# Reading a nanobody interface on gamma-glutamylcyclotransferase

The surface we set out to examine lay on gamma-glutamylcyclotransferase from Effusibacillus. It spanned helices, strands and loops, mixing charged side chains with tyrosines and leucines, and a nanobody covered it with all three of its CDR loops.

Target sequence: MNSVFVYGTLRPGQRYHKLIEAYVKHSVSATLSGRLYHLPEGYPALVLASDQSHGKRNGPVRGELLYFSEIAQVLPILDELEDYYSPNDPRNLYERVNVSVVTVRGHSASCMVYLFTPDKLPELERRAVHIPNGDWVQWITANSRLIDP

Starting nanobody: QVKLEESGGGLVQAGGSLRLSCAASERIGSKSHVAWFRQAPGAEREFVAVINWIAGNTYYADSVKGRFTISRDNAKVTVYLQMNNLKREDTAVYFCAVLFSAFGSRNPEEYDYWGQGTQVTVSS

Predicted structure:
């Protein structure tokens, strides 16, 4: 597996894309069903709702599926950025997991994604801003004055 | 286990400037926060400033806003506090602290690791 779904600061044209840009072979627009939040610190969090909804529902989260030439060199960079240490490590802020996304052409594709750690979901719900339209880049552009520190 | 070492404290006259440094012994989490707190004799630790490591977002106590600047150097794994136009009420022991959380905090009880502190004394 040599692809990662990105939905925030790693998207093409966004602040941290340059960390991995040299390894990107190509990108495809895609969506992942989930819930997207903005943290006051200036980056998003993505959660996949369980079957047991807390009155919250998944929707399409917009992003890109990035295909890499050297995934083994990319993952350490992304793991460090996302504070992912190892599977189920209590220090993890995000977890790296395998998912299926839907490309703009309607095809299902398997990839990796960084999801906000489920153990911290109550704090996320309390302190972050839900993005109902699922497009973080569009949201931060429209709301930059309201989220400035 | 992260060890934090503050430096740059000392005696300075009112209106003067100091730059504090906080060096970390190992990598701070990219989305973690580093803060400065201070404690005057007989007082509780007071929030001064916080920075998110990778994003660089900053937040300041009202009492220091416009005079103090928090910054970081990723290569040196070091956080700085530039203190300008110092006042007598800025006299305190200054501590740096790290919080491994996506959310910053003004509450010292939430912080995971602390330095030993550096004394800042502002004279008339």
């Amino acid at each position: 597996m040599n692809s990662v779904f990105v939905y925030g600061t790693l998207r093409p044209g966004q602040r941290y894309h340059k960390l991995i840009e040299a390894y990107v072979k190509h990108s495809v627009s895609a969506t992942l069903s989930g819930r997207l939040y903005h943290l006051p610190e200036g980056y998003p969090a993505l959660v996949l709702a369980s079957d047991q909804s807390h009155g919250k529902r998944n929707g399409p989260v917009r992003g890109e599926l990035l295909y890499f030439s050297e995934i083994a060199q990319v993952l350490p960079i992304l793991d460090e950025l996302e504070d992912y240490y190892s599977p189920n490590d209590p220090r993890n802020l995000y977890e790296r997991v395998n998912v299926s996304v839907v490309t703009v052409r309607g095809h299902s594709a398997s990839c990796m994604v960084y999801l906000f750690t489920p153990d911290k979901l109550p704090e996320l719900e309390r302190r972050a801003v839900h993005i109902p339209n699922g497009d973080w880049v569009q949201w931060i552009t429209a709301n930059s004055r309201l989220i400035d520190p | 286990q992260v060890k934090l070492e503050e430096s740059g404290g000392g005696l300075v006259q009112a209106g003067g400037s100091l730059r504090l440094s906080c060096a970390a012994s190992e990598r701070i989490g990219s989305k973690s926060h580093v803060a400065w707190f201070r404690q005057a004799p007989g007082a509780e630790r007071e929030f001064v400033a916080v920075i998110n490591w990778i994003a660089g977002n900053t937040y300041y106590a009202d009492s220091v806003k416009g005079r103090f600047t928090i910054s970081r150097d990723n290569a040196k794994v070091t956080v700085y506090l530039q203190m300008n136009n110092l006042k007598r009420e800025d006299t305190a022991v200054y501590f740096c602290a790290v919080l491994f959380s996506a959310f910053g905090s003004r509450n010292p009880e939430e912080y995971d690791y602390w330095g030993q502190g550096t004394q800042v004394t502002v004279s008339s």

Structures and outcomes alike were computed, so every verdict on binding was a prediction, never a measurement. Numbering ran sequentially along each chain, without an antibody scheme. All substitutions were in the binder, and each mutant was compared with its parent, the best design up to that point.

## N57I

Mutant N57I, scored against the target, showed no predicted change in affinity. In CDR2, both asparagine and isoleucine rested against the target's Glu41, so the amide seemed dispensable at this stage. The parent stayed.

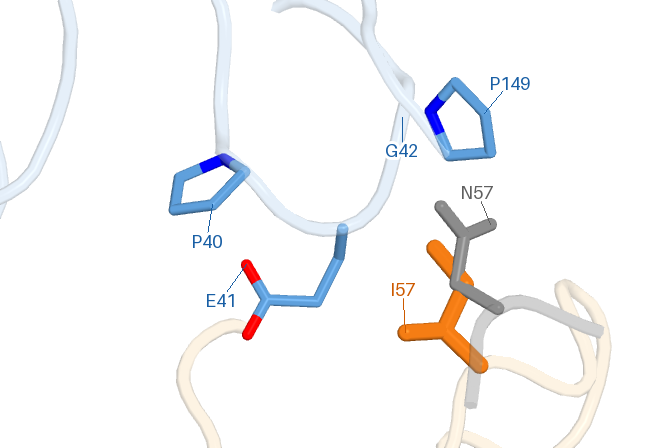
N57I beside target Pro40, Glu41, Gly42 and Pro149, with the old side chain gray, the new one orange and target residues blue. The close-ups each come from a single predicted structure, whose polar contacts are dashed; the discussion ignores those that don't recur across predictions.

## S30Y + Y59L

S30Y + Y59L gave a worse predicted binder. In CDR1, Ser30 had hydrogen-bonded to the backbone of target Glu80; tyrosine lay against Glu80 and Leu81 without that bond. Position 59 in CDR2 had no steady contact either way. The lost bond was a plausible cause, though neither substitution was isolated.

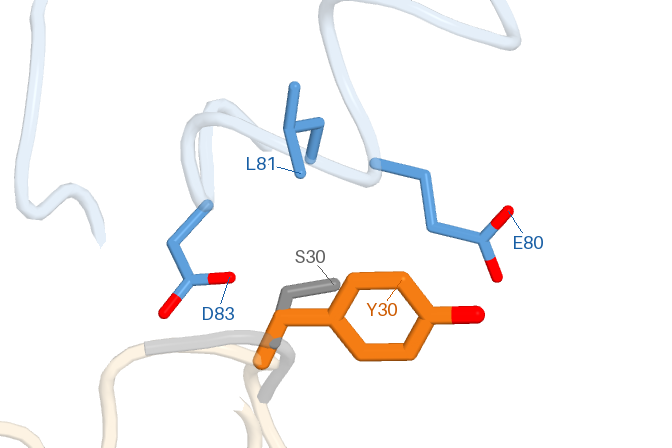
S30Y with target Glu80, Leu81 and Asp83.

## F100L + G104L

With F100L + G104L, predicted affinity rose relative to the parent. In CDR3, Phe100 had only grazed target Tyr85, whereas leucine settled against target Arg91. Position 104 kept its backbone hydrogen bond to target Arg127. The new packing may have helped, but the credit belonged to the pair, and both were carried forward.

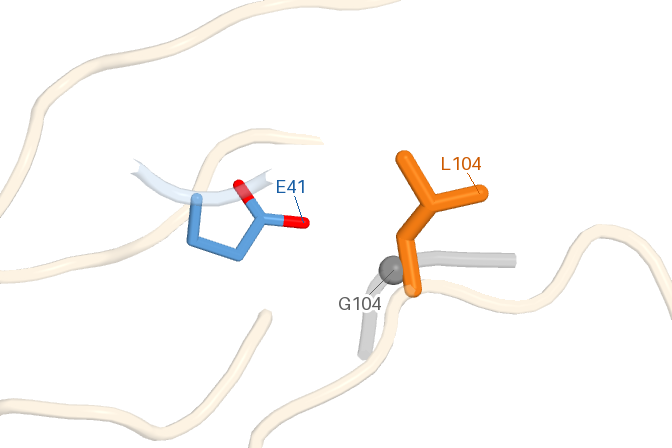
G104L near target Glu41.

## N57Q

Mutant N57Q showed a large predicted loss in affinity. Asparagine in this parent only brushed target Pro40 and Glu41, and the longer glutamine brushed Glu41 and Pro149. The binder's Phe103 traded target Pro40 for Phe116, and its Ala102 gained a backbone bond to target Tyr43. These small changes did not explain the drop.

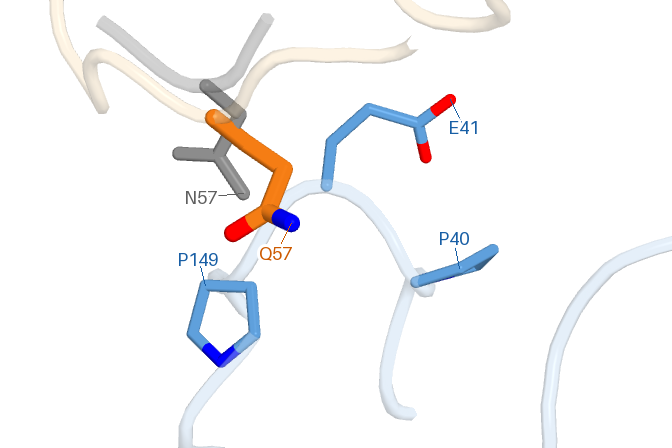
N57Q among target Pro40, Glu41 and Pro149.

## G29D + L100V

G29D + L100V made a worse binder in the model, with a different pose. Gly29 in CDR1 had skimmed target Asp83 and Tyr85; aspartate found no steady partner. The shorter Val100 lost the packing on target Arg91. Either charge repulsion or lost packing could have been responsible.

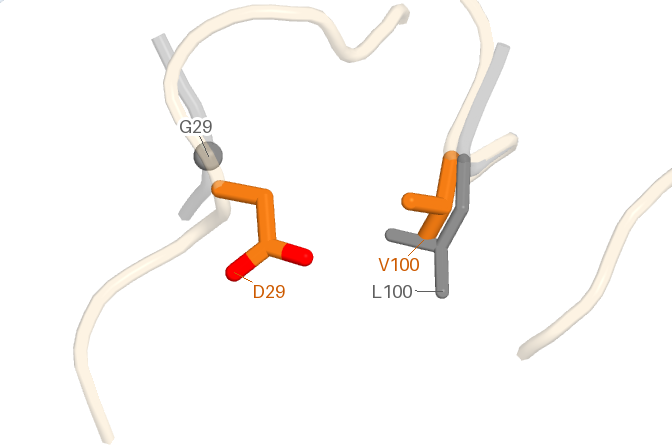
L100V + G29D, with the old binder laid onto the new pose and no target residue close enough to draw.

## G29R

With G29R, predicted affinity fell far below the parent's. The model could no longer place the binder reliably, although arginine might have complemented target Asp83. Perhaps the loop needed glycine's small size or backbone freedom.

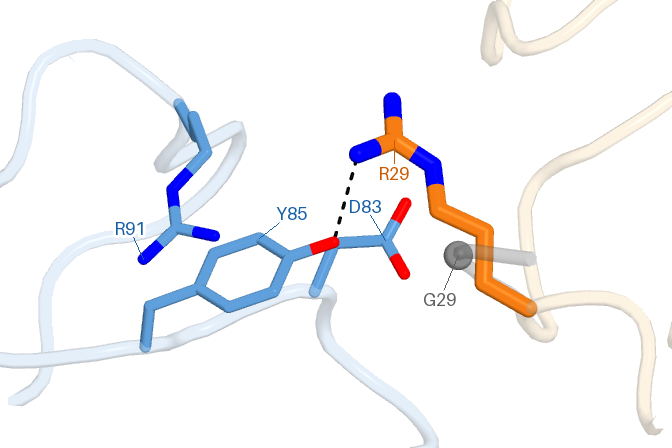
G29R near target Asp83, Tyr85 and Arg91.

## S30N + K31Y

Mutant S30N + K31Y lost predicted affinity. Lys31 in CDR1 had formed a salt bridge with target Glu82. In a different pose, tyrosine hydrogen-bonded to target Thr9 and Glu82 and packed widely, but could not supply the charge. Asn30 kept the bond to target Glu80, while both positions lost their backbone bonds to Asp83. The new contacts apparently did not compensate.

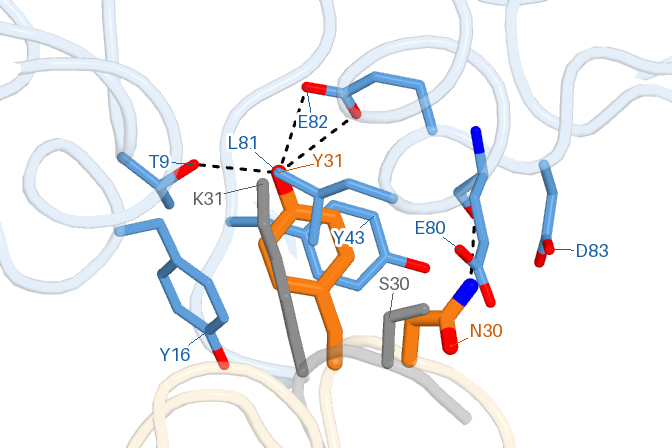
K31Y + S30N with target Thr9, Tyr16, Tyr43 and Glu80 through Asp83, the old binder laid onto the new pose.

## R27E

R27E gave a much worse predicted binder. Arg27 in CDR1 had formed a salt bridge with target Glu80, and with glutamate no trustworthy pose emerged. Reversing the charge beside an acidic patch probably turned attraction into repulsion.

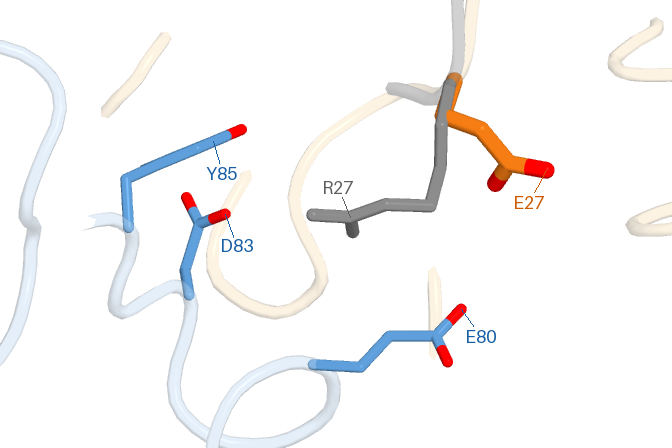
R27E near target Glu80, Asp83 and Tyr85.

## A55E

With A55E, predicted affinity climbed far above the parent's. Ala55 in CDR2 had offered only a backbone bond to target Arg15. Glutamate formed a salt bridge with that arginine, hydrogen-bonded to target Tyr16 and packed against Tyr16 and Tyr43. The binder's Lys31 and Asn57 also gained bonds to the target backbone. Here an acid seemed to have the right partners, and this mutant became the parent.

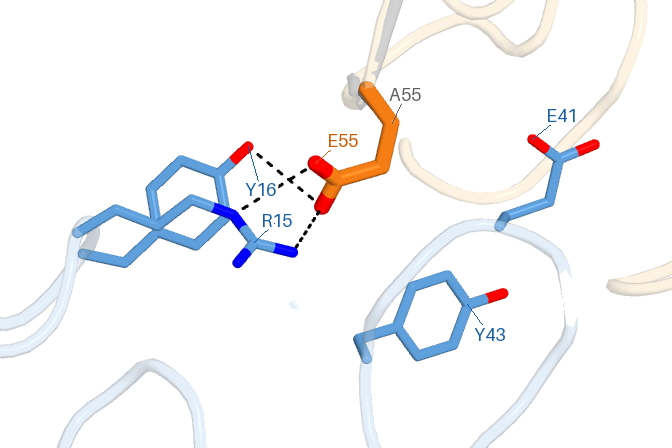
A55E with target Arg15, Tyr16, Glu41 and Tyr43.

## S32K

Mutant S32K showed a steep predicted loss in affinity. Ser32 in CDR1 had lightly touched target Asp83, and lysine made no lasting contact. The binder's Arg27 lost its salt bridge to Asp83, and its His33 let go of target Glu41, suggesting that the longer side chain disturbed the loop.

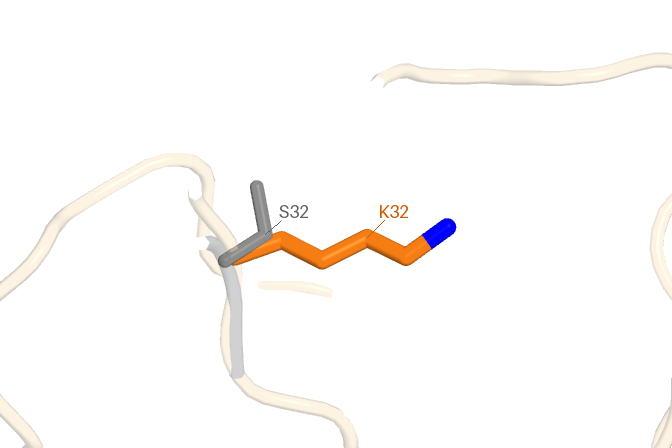
S32K, with the old binder laid onto the new pose and no target residue near enough to draw.

## L100H

L100H gave a better predicted binder. Leucine in this parent only grazed target Arg91 and Lys120. Histidine packed against target Asp83, Tyr85, Arg91 and Leu93 and hydrogen-bonded to the Arg91 backbone, while the binder's Phe103 gained target Phe116. A compact, polar ring seemed to suit this mixed surface, and it was carried forward.

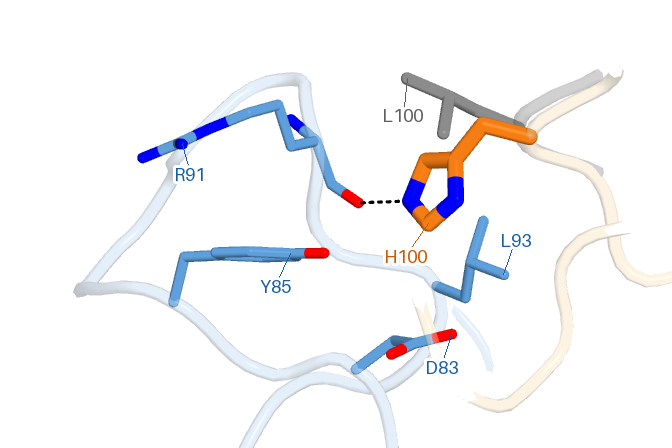
L100H among target Asp83, Tyr85, Arg91 and Leu93.

## G29M

With G29M, predicted affinity dropped sharply. Methionine packed on target Tyr85, which glycine had only skimmed, but the binder's Lys31 lost packing on target Glu82, and His33 and Asn52 lost contacts with target Glu41. Filling that space apparently cost more elsewhere.

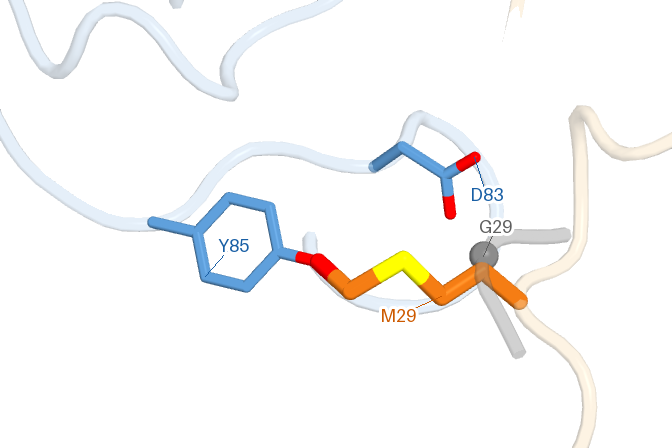
G29M beside target Asp83 and Tyr85.

## E55G + L104I

Mutant E55G + L104I showed a large predicted loss in affinity. Glycine gave up the salt bridge and tyrosine contacts, leaving a backbone bond to target Arg15. Ile104 kept its bond to target Arg127 and engaged Glu41, which the binder's His33 and Asn52 released. Removing the glutamate probably hurt, though isoleucine may have contributed.

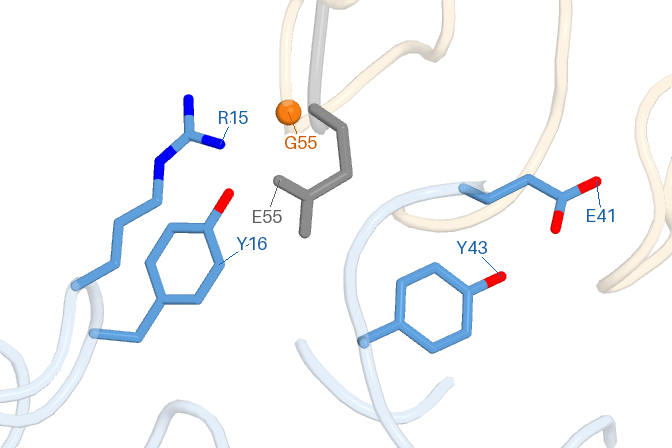
E55G with target Arg15, Tyr16, Glu41 and Tyr43.

## L104N

L104N left predicted binding about the same. Asparagine kept the backbone bond to target Arg127 and hydrogen-bonded to target Glu41, while the binder's His33 lost its own bond there. It looked like an even exchange, and the parent stayed.

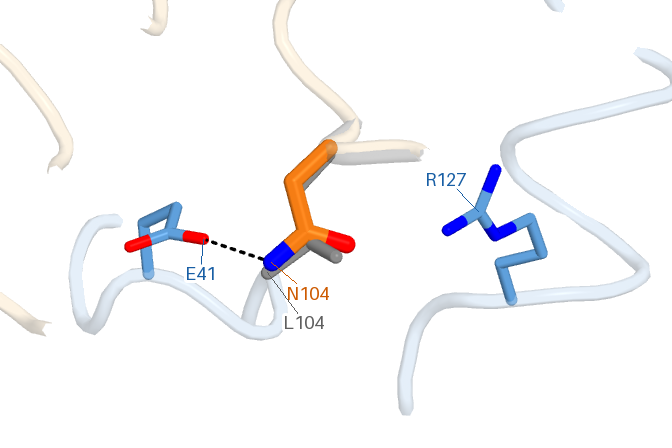
L104N with target Glu41 and Arg127.

## A102F + L104V

With A102F + L104V, predicted affinity fell far short of the parent's. Ala102 in CDR3 had rested on target Phe116; in a shifted pose, phenylalanine lay against target Thr9, Tyr16, Gly42 and Tyr43. Val104 met target Asp148 and lost the Arg127 bond, and the binder's Arg27 lost its salt bridge to Glu80. The ring may have forced the shift, but it was not tested alone.

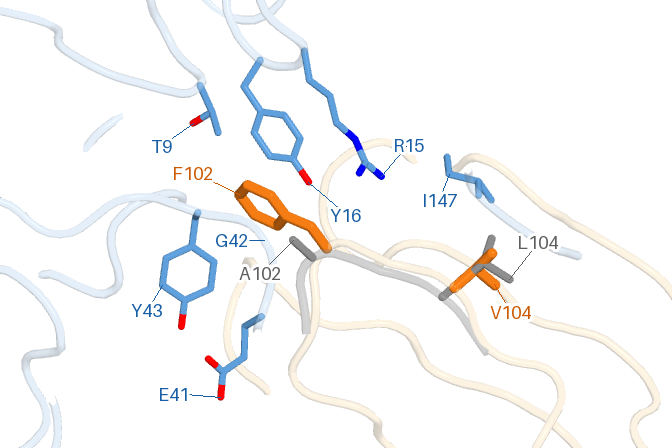
A102F + L104V with target Thr9, Arg15, Tyr16, Glu41, Gly42, Tyr43 and Ile147, the old binder laid onto the new pose.

## S30H

Mutant S30H showed a large predicted loss in affinity. Histidine kept serine's bonds to target Glu80 and Asp83 and added packing on Glu80, while the binder's Tyr59 lost packing on target Glu41. Crowding was possible, but the contacts left the size of the loss unexplained.

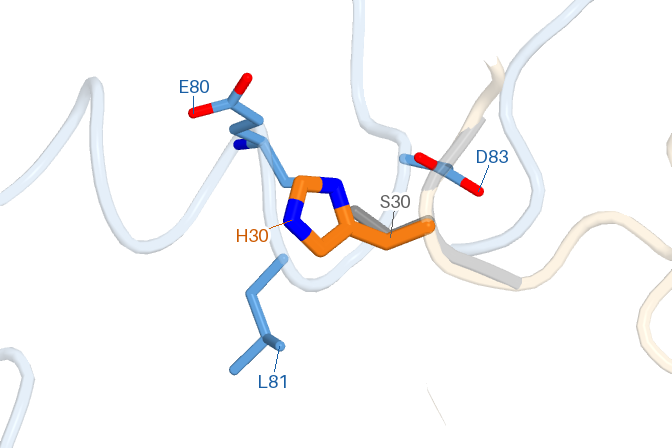
S30H beside target Glu80, Leu81 and Asp83.

## G29F + S30I

G29F + S30I gave a far worse predicted binder, with no reliable pose. Two bulky hydrophobic residues replaced small ones beside target Glu80 and Asp83, and isoleucine lacked serine's hydroxyl. Either could have disrupted the fit.

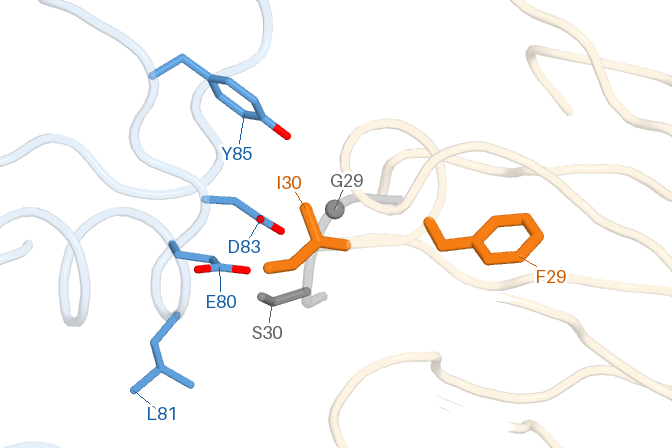
S30I + G29F laid onto the parent's pose, with target Glu80, Leu81, Asp83 and Tyr85.

## S101N

With S101N, predicted affinity fell steeply. Ser101 in CDR3 had brushed target Leu93, and asparagine hydrogen-bonded to the backbones of target Asp83 and Arg91. However, the binder's His33 and Asn52 lost target Glu41, which Leu104 now contacted. The new bonds seemed to come at the price of a rearranged interface.

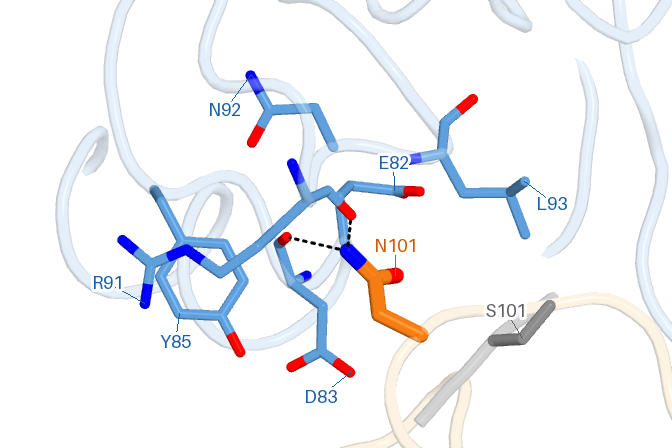
S101N with target Glu82, Asp83, Tyr85, Arg91, Asn92 and Leu93, the old binder laid onto the new pose.

## What the predictions favored

The best design carried A55E + F100H + G104L. It had a confidently modelled interface and was predicted to bind far better than the starting nanobody.

Final nanobody: QVKLEESGGGLVQAGGSLRLSCAASERIGSKSHVAWFRQAPGAEREFVAVINWIEGNTYYADSVKGRFTISRDNAKVTVYLQMNNLKREDTAVYFCAVLHSAFLSRNPEEYDYWGQGTQVTVSS

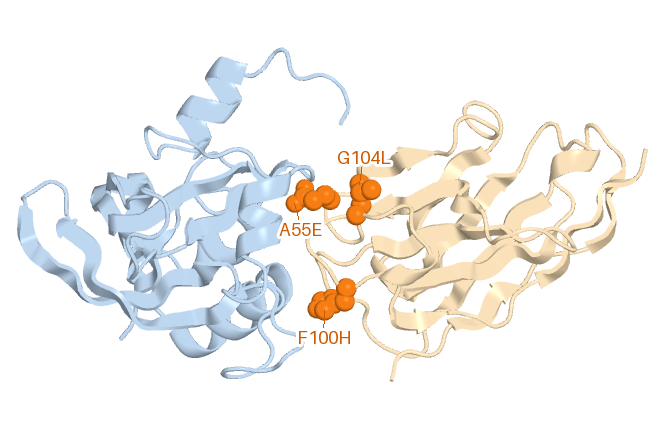
The whole final complex, with the target pale blue, the binder pale orange and side chains that differ from the start as orange spheres.

The predictions favored matching charge patch by patch. The binder's Arg27 and Lys31 met the target's acidic Glu80, Glu82 and Asp83, while its Glu55 met target Arg15 and Tyr16. In CDR3, histidine at 100 suited the surface around target Tyr85 and Arg91. Phe103, never varied, supplied broad hydrophobic packing around target Leu39, Phe116 and Leu124. Position 104 bound target Arg127 through its backbone and accepted leucine or asparagine.

The models also favored keeping the binder's Gly29, Ser30, Ser32, Ser101 and Ala102 small, although the last was changed only in a pair. The things to avoid were an acid at 27, glutamine at 57, and new contacts that pulled His33 and Asn52 away from target Glu41.